A histidine, lying between two cysteines near the start of a helix, marks the site on our target, a bacterial HMA domain-containing protein. The binder is a nanobody. Everything said here about binding, structures and outcomes alike, comes from a structure prediction model and not from experiment.

Target sequence: MAETRVLRVPDMSCGHCEMSVQEALDELDGVERSKADHTTGRVELSYDGSKVTDEKLQEAIEEAGYTLQA

Starting nanobody: DVQLVESGGGLVQPGGSLRLSCAASGFTSSIYTMGWFRQAPGKEREFIGAIFSYYGITYYADSEQGRFTISRDNSKNTLYLQMNSLRPEDTAVYYCAKLRLLRDLTFDESNAKYWGQGTLVTVSS

A model of the two together, with the target as the first chain:
């Protein structure tokens, strides 16, 4: 089932940060799409809740060099 | 499955030009980063440059001296490397790769998720 969630990534401050975060999340199995906004630090995520875990989201964001706020 | 297939390699004289192509398939997202690497005989694989998907933003290695241009055809999902003013030291196997766009803009082999098989470019008189 597709789910929608808003993630907080407050350290998106660079010119390519939105694309970097979106690429990292969109590569995860089960993520349909993401949209990042560096001015608010919000990331809208559409995903399959049976495939995407909080741990996978955190790992993807941190591997790209950003912080997923709990 | 992601597949990357390079083509366009061959023998070219010094000072010549060559355009390499990388046909990409199997991507599940329209947001991705692709790049070119090369490996000369007896050397480590070297980053040439990368292109970020939708907006076409390019990044080139510091050692690149403006002779190579990376471009992309979104309608054909194909990555290009235009090489001009070729020199014998450009002789190498050229690889395309699917990369990660990192915050610090580091582009090396460890950031490549998928590789093509490579296409050989020989620059010799």
């Amino acid at each position: 089932m597709a789910e929608t969630r808003v993630l907080r990534v407050p350290d998106m401050s660079c010119g390519h940060c939105e694309m970097s975060v979106q690429e990292a999340l969109d590569e995860l199995d089960g993520v349909e799409r993401s949209k990042a906004d560096h001015t608010t630090g919000r990331v809208e995520l559409s995903y399959d809740g049976s495939k995407v875990t909080d741990e996978k989201l955190q790992e993807a964001i941190e591997e790209a060099g950003y912080t997923l706020q709990a | 499955d992601v597949q990357l297939v390079e083509s366009g390699g061959g023998l070219v004289q010094p000072g010549g030009s060559l355009r390499l192509s990388c046909a990409a398939s199997g991507f599940t997202s329209s947001i991705y980063t692709m790049g070119w690497f090369r490996q000369a005989p007896g050397k480590e694989r070297e980053f040439i440059g990368a292109i970020f998907s939708y907006y076409g933003i390019t990044y080139y290695a510091d050692s690149e001296q403006g002779r190579f241009t990376i471009s992309r055809d979104n309608s054909k999902n194909t990555l290009y490397l235009q090489m001009n003013s070729l020199r014998p030291e450009d002789t190498a196997v050229y690889y395309c790769a699917k990369l990660r766009l990192l915050r610090d803009l580091t582009f090396d082999e460890s950031n490549a998720k998928y590789w093509g098989q490579g296409t050989l470019v020989t620059v010799s008189s």

Numbering runs sequentially along each chain, not by an antibody scheme. The histidine is target His16, and its helix continues through Met19, Ser20 and the acidic Glu23, Asp26 and Glu27. All three of the nanobody's binding loops (CDR1, CDR2 and CDR3) meet this helix, and CDR3 also reaches target Asp11 and Glu63 through Tyr66. Every substitution is made in the binder, and each mutant is compared with the working design, the best so far.

## Mutant 1: Leu102→Ile

Does moving a side-chain branch matter, as with Leu102→Ile in CDR3?

Result: The mutant underperforms badly in silico. Leu102 rests against target Ala64 and hydrogen-bonds through its backbone to target His16, whereas the mutant cannot be reliably placed on the target. Isoleucine branches right beside the backbone, which may crowd the loop.

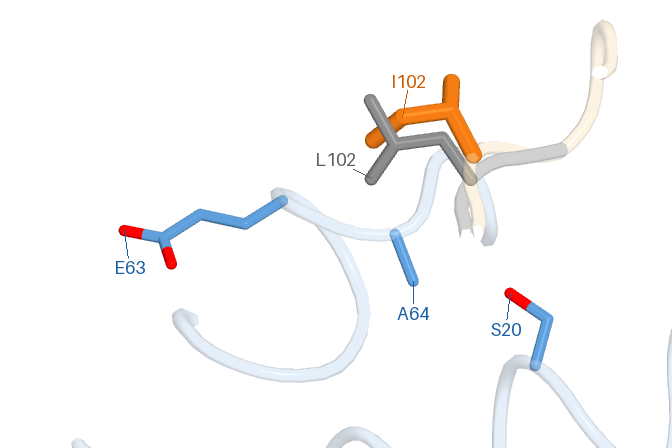
Leu102→Ile, with the old side chain gray, the new one orange, and target Ser20, Glu63 and Ala64 blue. Throughout, dashed lines are the polar contacts of just the one model drawn; a bond that most other predictions lack is treated as absent in the text.

## Mutant 2: Arg100→Ser

What happens when Arg100→Ser puts a small, neutral side chain in CDR3?

Result: The substitution is expected to reduce affinity sharply. Arg100 forms a salt bridge with target Glu63. The mutant's binding geometry is uncertain, but serine has neither the charge nor the reach for that pairing, a likely reason for the loss.

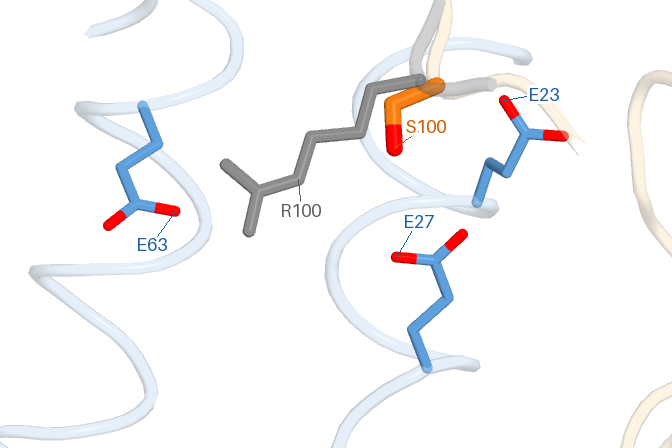
Arg100→Ser with target Glu23, Glu27 and Glu63.

## Mutant 3: Leu101→Arg

How does this acidic target receive an added positive charge in CDR3, Leu101→Arg?

Result: Predicted affinity falls steeply. Leu101 lies against target His16, Met19 and Ser20, while its backbone hydrogen-bonds to target Ser20 and Glu23. No dependable complex emerges with arginine, whose long, charged side chain probably suits this closely packed spot poorly.

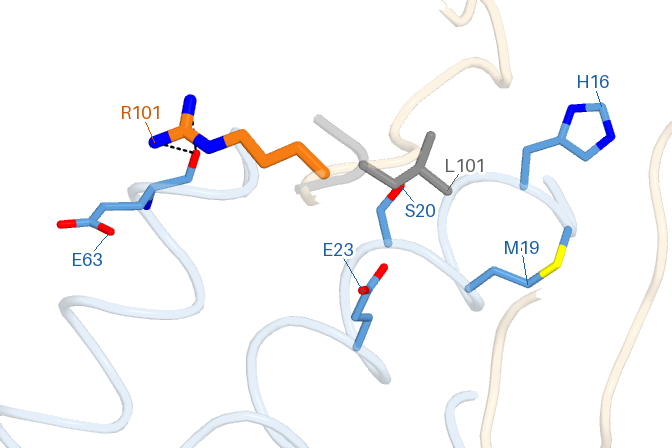
Leu101→Arg with target His16, Met19, Ser20, Glu23 and Glu63.

## Mutant 4: Leu102→His

What does a polar ring do in CDR3, with Leu102→His?

Result: This mutant underperforms the working design in silico. Its placement is too uncertain to tell whether the contacts with target His16 and Ala64 survive. A rigid, polar ring is plausibly a poorer partner than leucine for alanine's methyl group.

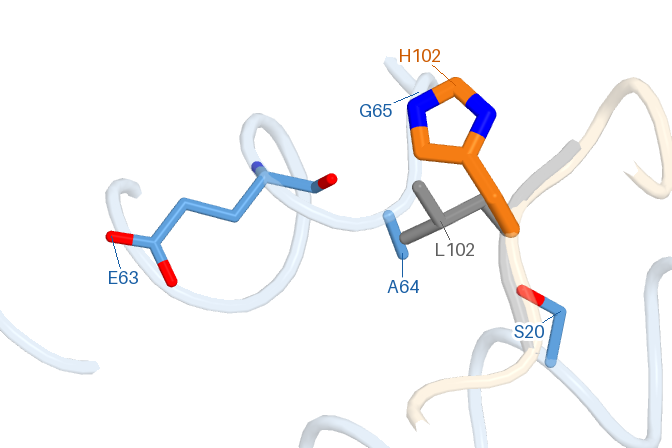
Leu102→His with target Ser20, Glu63, Ala64 and Gly65.

## Mutant 5: Leu102→Pro

And if Leu102→Pro stiffens the backbone at the same position?

Result: Proline is expected to reduce affinity. Leucine's contacts with target His16 and Ala64 give way to an unresolved interface. Proline restricts backbone angles and lacks an amide hydrogen, either of which could disturb a loop that meets the target through its backbone.

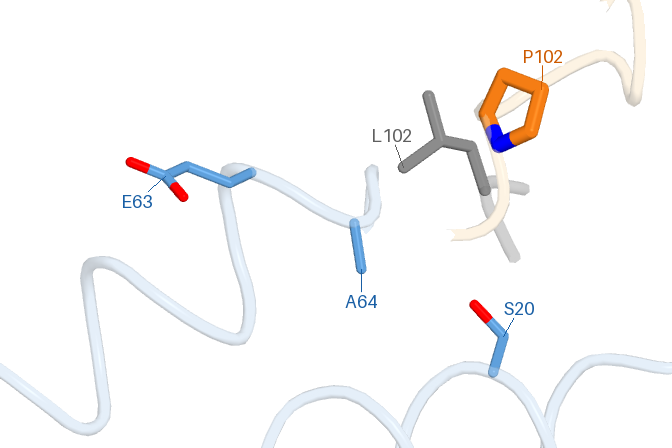
Leu102→Pro, laid onto the working design's pose, with target Ser20, Glu63 and Ala64.

## Mutant 6: Phe52→Leu

In CDR2, what follows when Phe52→Leu trades an aromatic ring for a smaller hydrophobic group?

Result: The mutant outperforms in silico and becomes the working design. Phe52 leans on target Met19, while Leu52 makes no consistent target contact at this stage. Elsewhere, binder Lys98 gains a salt bridge to target Glu23, binder Leu101 loses its backbone hydrogen bond to that glutamate, and binder Ile31 leaves target Gln22. The smaller side chain may let the loops settle differently.

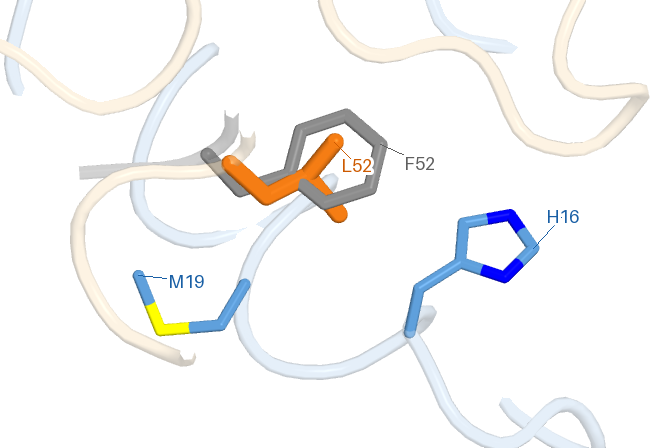
Phe52→Leu with target His16 and Met19.

## Mutant 7: Leu105→Tyr

What about going from leucine to an aromatic ring, with Leu105→Tyr in CDR3?

Result: A large loss of affinity is predicted. Leu105 sits against target His16, and the mutant has no trustworthy bound arrangement. Tyrosine can stack with histidine, but its larger, hydroxyl-tipped ring may not fit here.

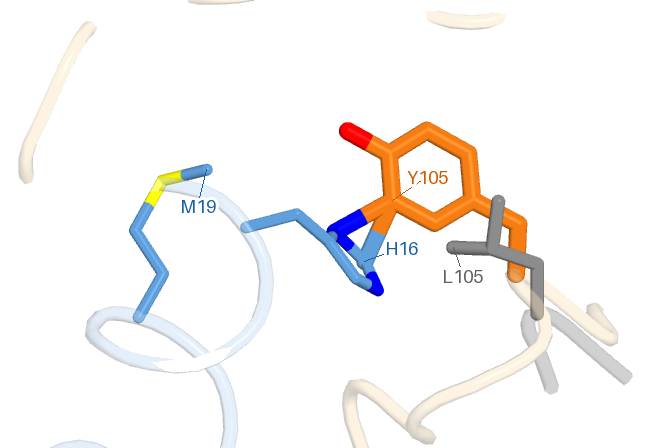
Leu105→Tyr with target His16 and Met19.

## Mutant 8: Lys113→Ile

Does removing a charge near the end of CDR3, by Lys113→Ile, make a difference?

Result: Expected affinity is essentially unchanged, and Lys113 stays. The lysine forms a salt bridge with target Glu27, while isoleucine finds no lasting contact. The bridge seems dispensable, perhaps because binder Lys98 also pairs with that glutamate.

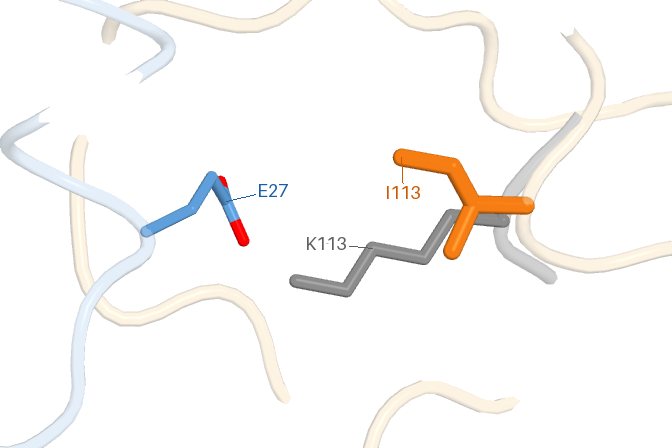
Lys113→Ile with target Glu27.

## Mutant 9: Leu52→Arg

Back in CDR2, how does the long, charged side chain of Leu52→Arg fare?

Result: It underperforms by a wide margin in silico. Leu52 has no regular target contact to lose, yet arginine leaves the whole complex in doubt. The cost therefore probably lies in what is added, charge and length near hydrophobic target Met19.

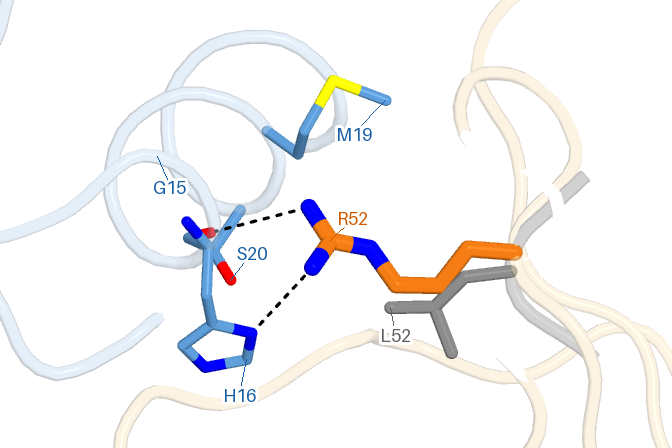
Leu52→Arg with target Gly15, His16, Met19 and Ser20.

## Mutant 10: Leu105→Asp

What does a short acid bring to CDR3 in Leu105→Asp?

Result: The substitution is expected to reduce affinity greatly. Leucine covers part of target His16, but the mutant's contacts cannot be read reliably. Aspartate offers little nonpolar surface and adds negative charge near an acidic target. Taken with tyrosine, it suggests that both leucine's size and its hydrophobicity matter.

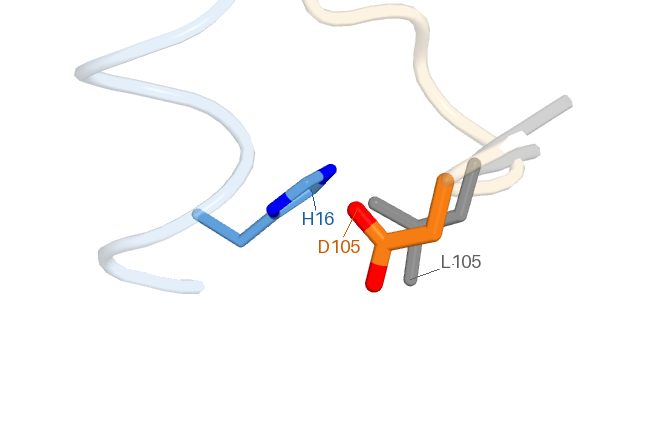
Leu105→Asp with target His16.

## Mutant 11: Leu101→Ser

How does a small polar residue compare with leucine in CDR3, as in Leu101→Ser?

Result: In silico, the mutant falls far behind. Leu101 nestles against target His16, Met19 and Ser20, with a backbone hydrogen bond to the last, while serine yields no well-defined complex. Since arginine also does poorly, this position appears to need a medium-sized hydrophobic group.

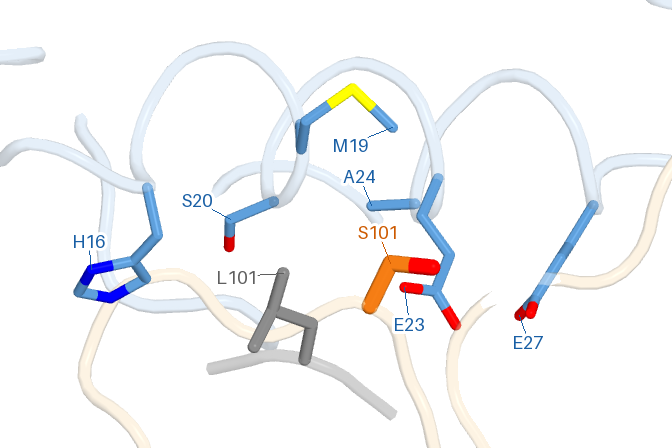
Leu101→Ser, laid onto the working design's pose, with target residues including His16, Met19, Ser20 and Glu23.

## Mutant 12: Leu102→Met

What if Leu102→Met gives CDR3 an unbranched hydrophobic side chain?

Result: Methionine is expected to enhance affinity and is carried forward. It keeps both the backbone hydrogen bond to target His16 and the contact with target Ala64. Binder Arg100 now presses against target Glu63 and Ala64, although binder Arg103 loses a hydrogen bond to the backbone of target Gly65. A flexible, nonpolar chain may allow a closer fit that isoleucine, histidine and proline do not.

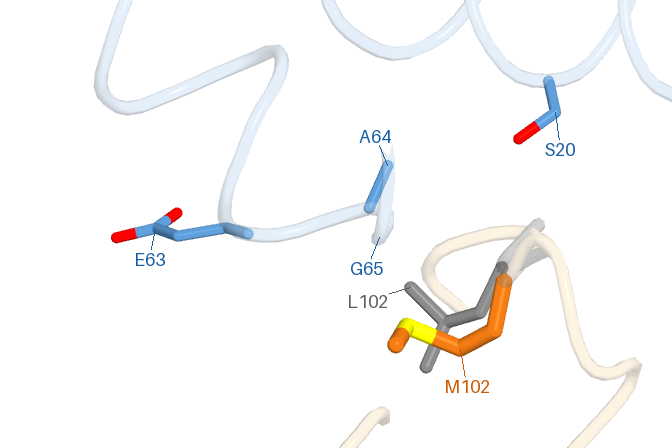
Leu102→Met with target Ser20, Glu63, Ala64 and Gly65.

## Mutant 13: Ile31→Lys

Turning to CDR1, what does the positive charge of Ile31→Lys do?

Result: This mutant outperforms the working design in silico and replaces it. Ile31 rests on target Glu23, whereas Lys31 only grazes target Glu23, Asp26 and Glu32. Its binder neighbour Tyr32 gains packing with target Asp26 and Glu27 and a hydrogen bond to the Asp26 backbone. Meanwhile binder Tyr55 leaves target Met19, and binder Lys98 loses its bridge to target Glu23. The benefit may come from Tyr32's new contacts, perhaps helped by general attraction to the acidic patch.

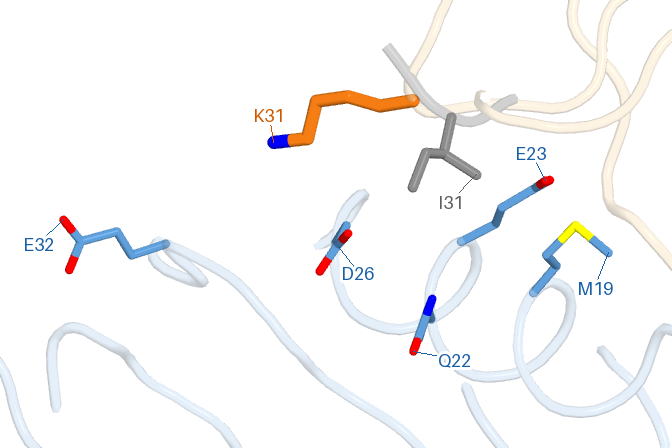
Ile31→Lys with target Met19, Gln22, Glu23, Asp26 and Glu32.

## Mutant 14: Lys113→His

How does a mostly neutral ring serve late in CDR3, with Lys113→His?

Result: The two designs perform about equally in silico, so lysine remains. His113 lies against target Glu27 in place of the salt bridge. As with isoleucine, the charge here appears optional.

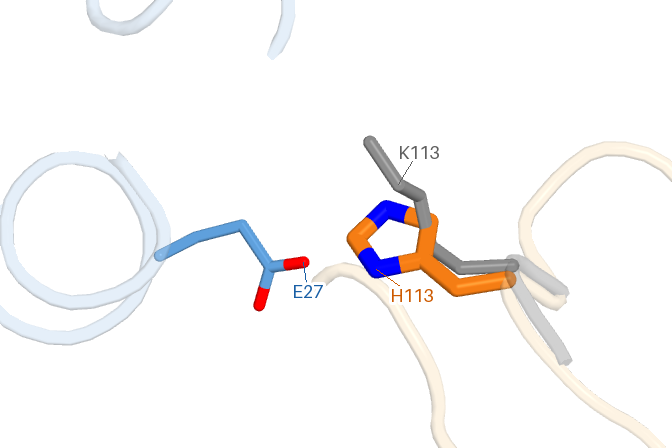
Lys113→His with target Glu27.

## Mutant 15: Lys98→Glu

What comes of reversing a charge at the start of CDR3, by Lys98→Glu?

Result: The reversal is expected to reduce affinity severely. A salt bridge with target Glu27 becomes a close approach of two negative charges. Binder Tyr32 also loses its packing with target Glu23, and binder Arg103 its hydrogen bond to target Ser13. Repulsion is a likely cause, though this mutant cannot separate it from the loss of the bridge.

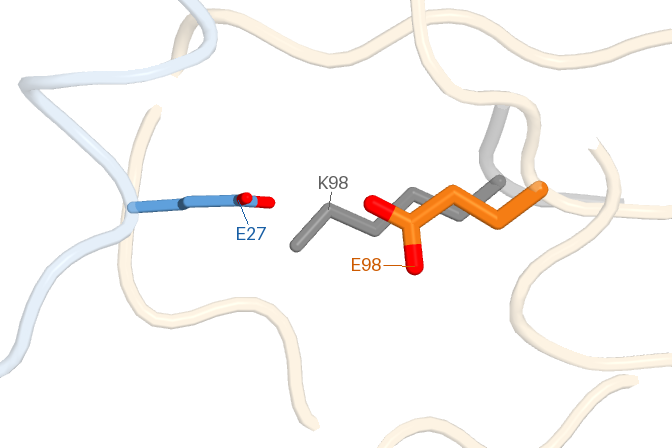
Lys98→Glu with target Glu27.

## Mutant 16: Ser110→Lys

Does another positive charge in CDR3, from Ser110→Lys, change anything?

Result: Predicted affinity holds about level, and serine is kept. Neither side chain makes a sustained contact with the target, which suggests that extra charge away from the interface offers little.

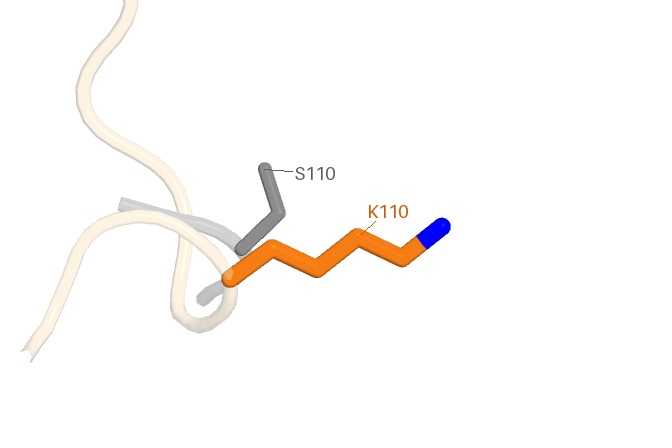
Ser110→Lys, with no target residue near enough to be drawn.

## Mutant 17: Lys31→Gln

What happens in CDR1 when Lys31→Gln keeps polarity but drops the charge?

Result: The mutant roughly matches the working design in silico, and Lys31 is retained. Lysine brushes target Glu23, Asp26 and Glu32, while glutamine brushes only Glu23. The earlier gain may therefore owe more to replacing isoleucine with a flexible, polar side chain than to charge.

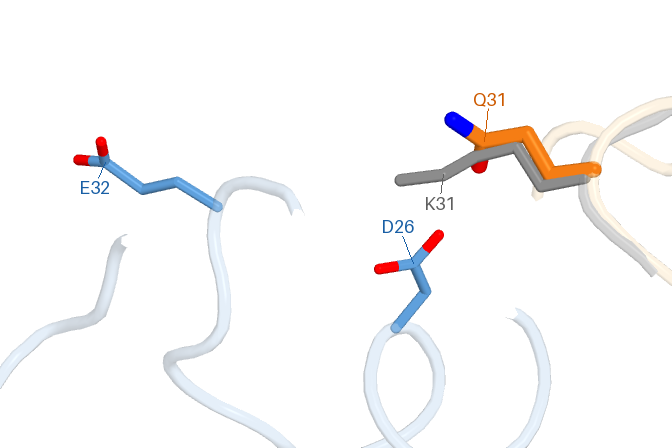
Lys31→Gln with target Asp26 and Glu32.

## What does this target want from a binder?

The best design overall carries Ile31→Lys, Phe52→Leu and Leu102→Met, and it far outperforms the starting nanobody in silico.

Final nanobody: DVQLVESGGGLVQPGGSLRLSCAASGFTSSKYTMGWFRQAPGKEREFIGAILSYYGITYYADSEQGRFTISRDNSKNTLYLQMNSLRPEDTAVYYCAKLRLMRDLTFDESNAKYWGQGTLVTVSS

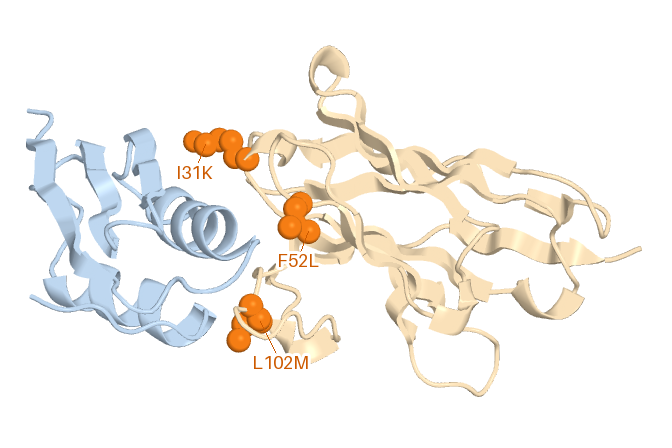
The final complex, with the target pale blue, the binder pale orange and the side chains that differ from the start as orange spheres.

In this confidently modelled interface, CDR3 supplies the core. The predictions favor binder Leu101 and Leu105 around target His16, and a flexible, nonpolar Met102 on target Ala64. They also favor positive charges with specific partners: binder Lys98 with target Glu27, and binder Arg100 with target Glu63. Binder Arg103 forms a salt bridge with target Asp11 and reaches target Ser13, His16 and Ala64 through Tyr66, although no mutant tests it.

In the other loops, binder Tyr32 lies across the acidic face of the helix, and binder Thr33 and Ser53 hydrogen-bond to target Glu23, all three likewise untested. The predictions prefer a flexible polar residue at binder position 31 and leucine at 52, which in the final complex joins binder Ile57 against target Met19. Binder positions 110 and 113 tolerate the substitutions tried.

What the predictions disfavor in the binder is an acid at 98, serine at 100, arginine at 52, arginine or serine at 101, a ring or a branch beside the backbone at 102, and tyrosine or aspartate at 105. They favor well-fitted hydrophobic side chains around target His16, Met19 and Ala64, bordered by basic residues that reach the target's glutamates.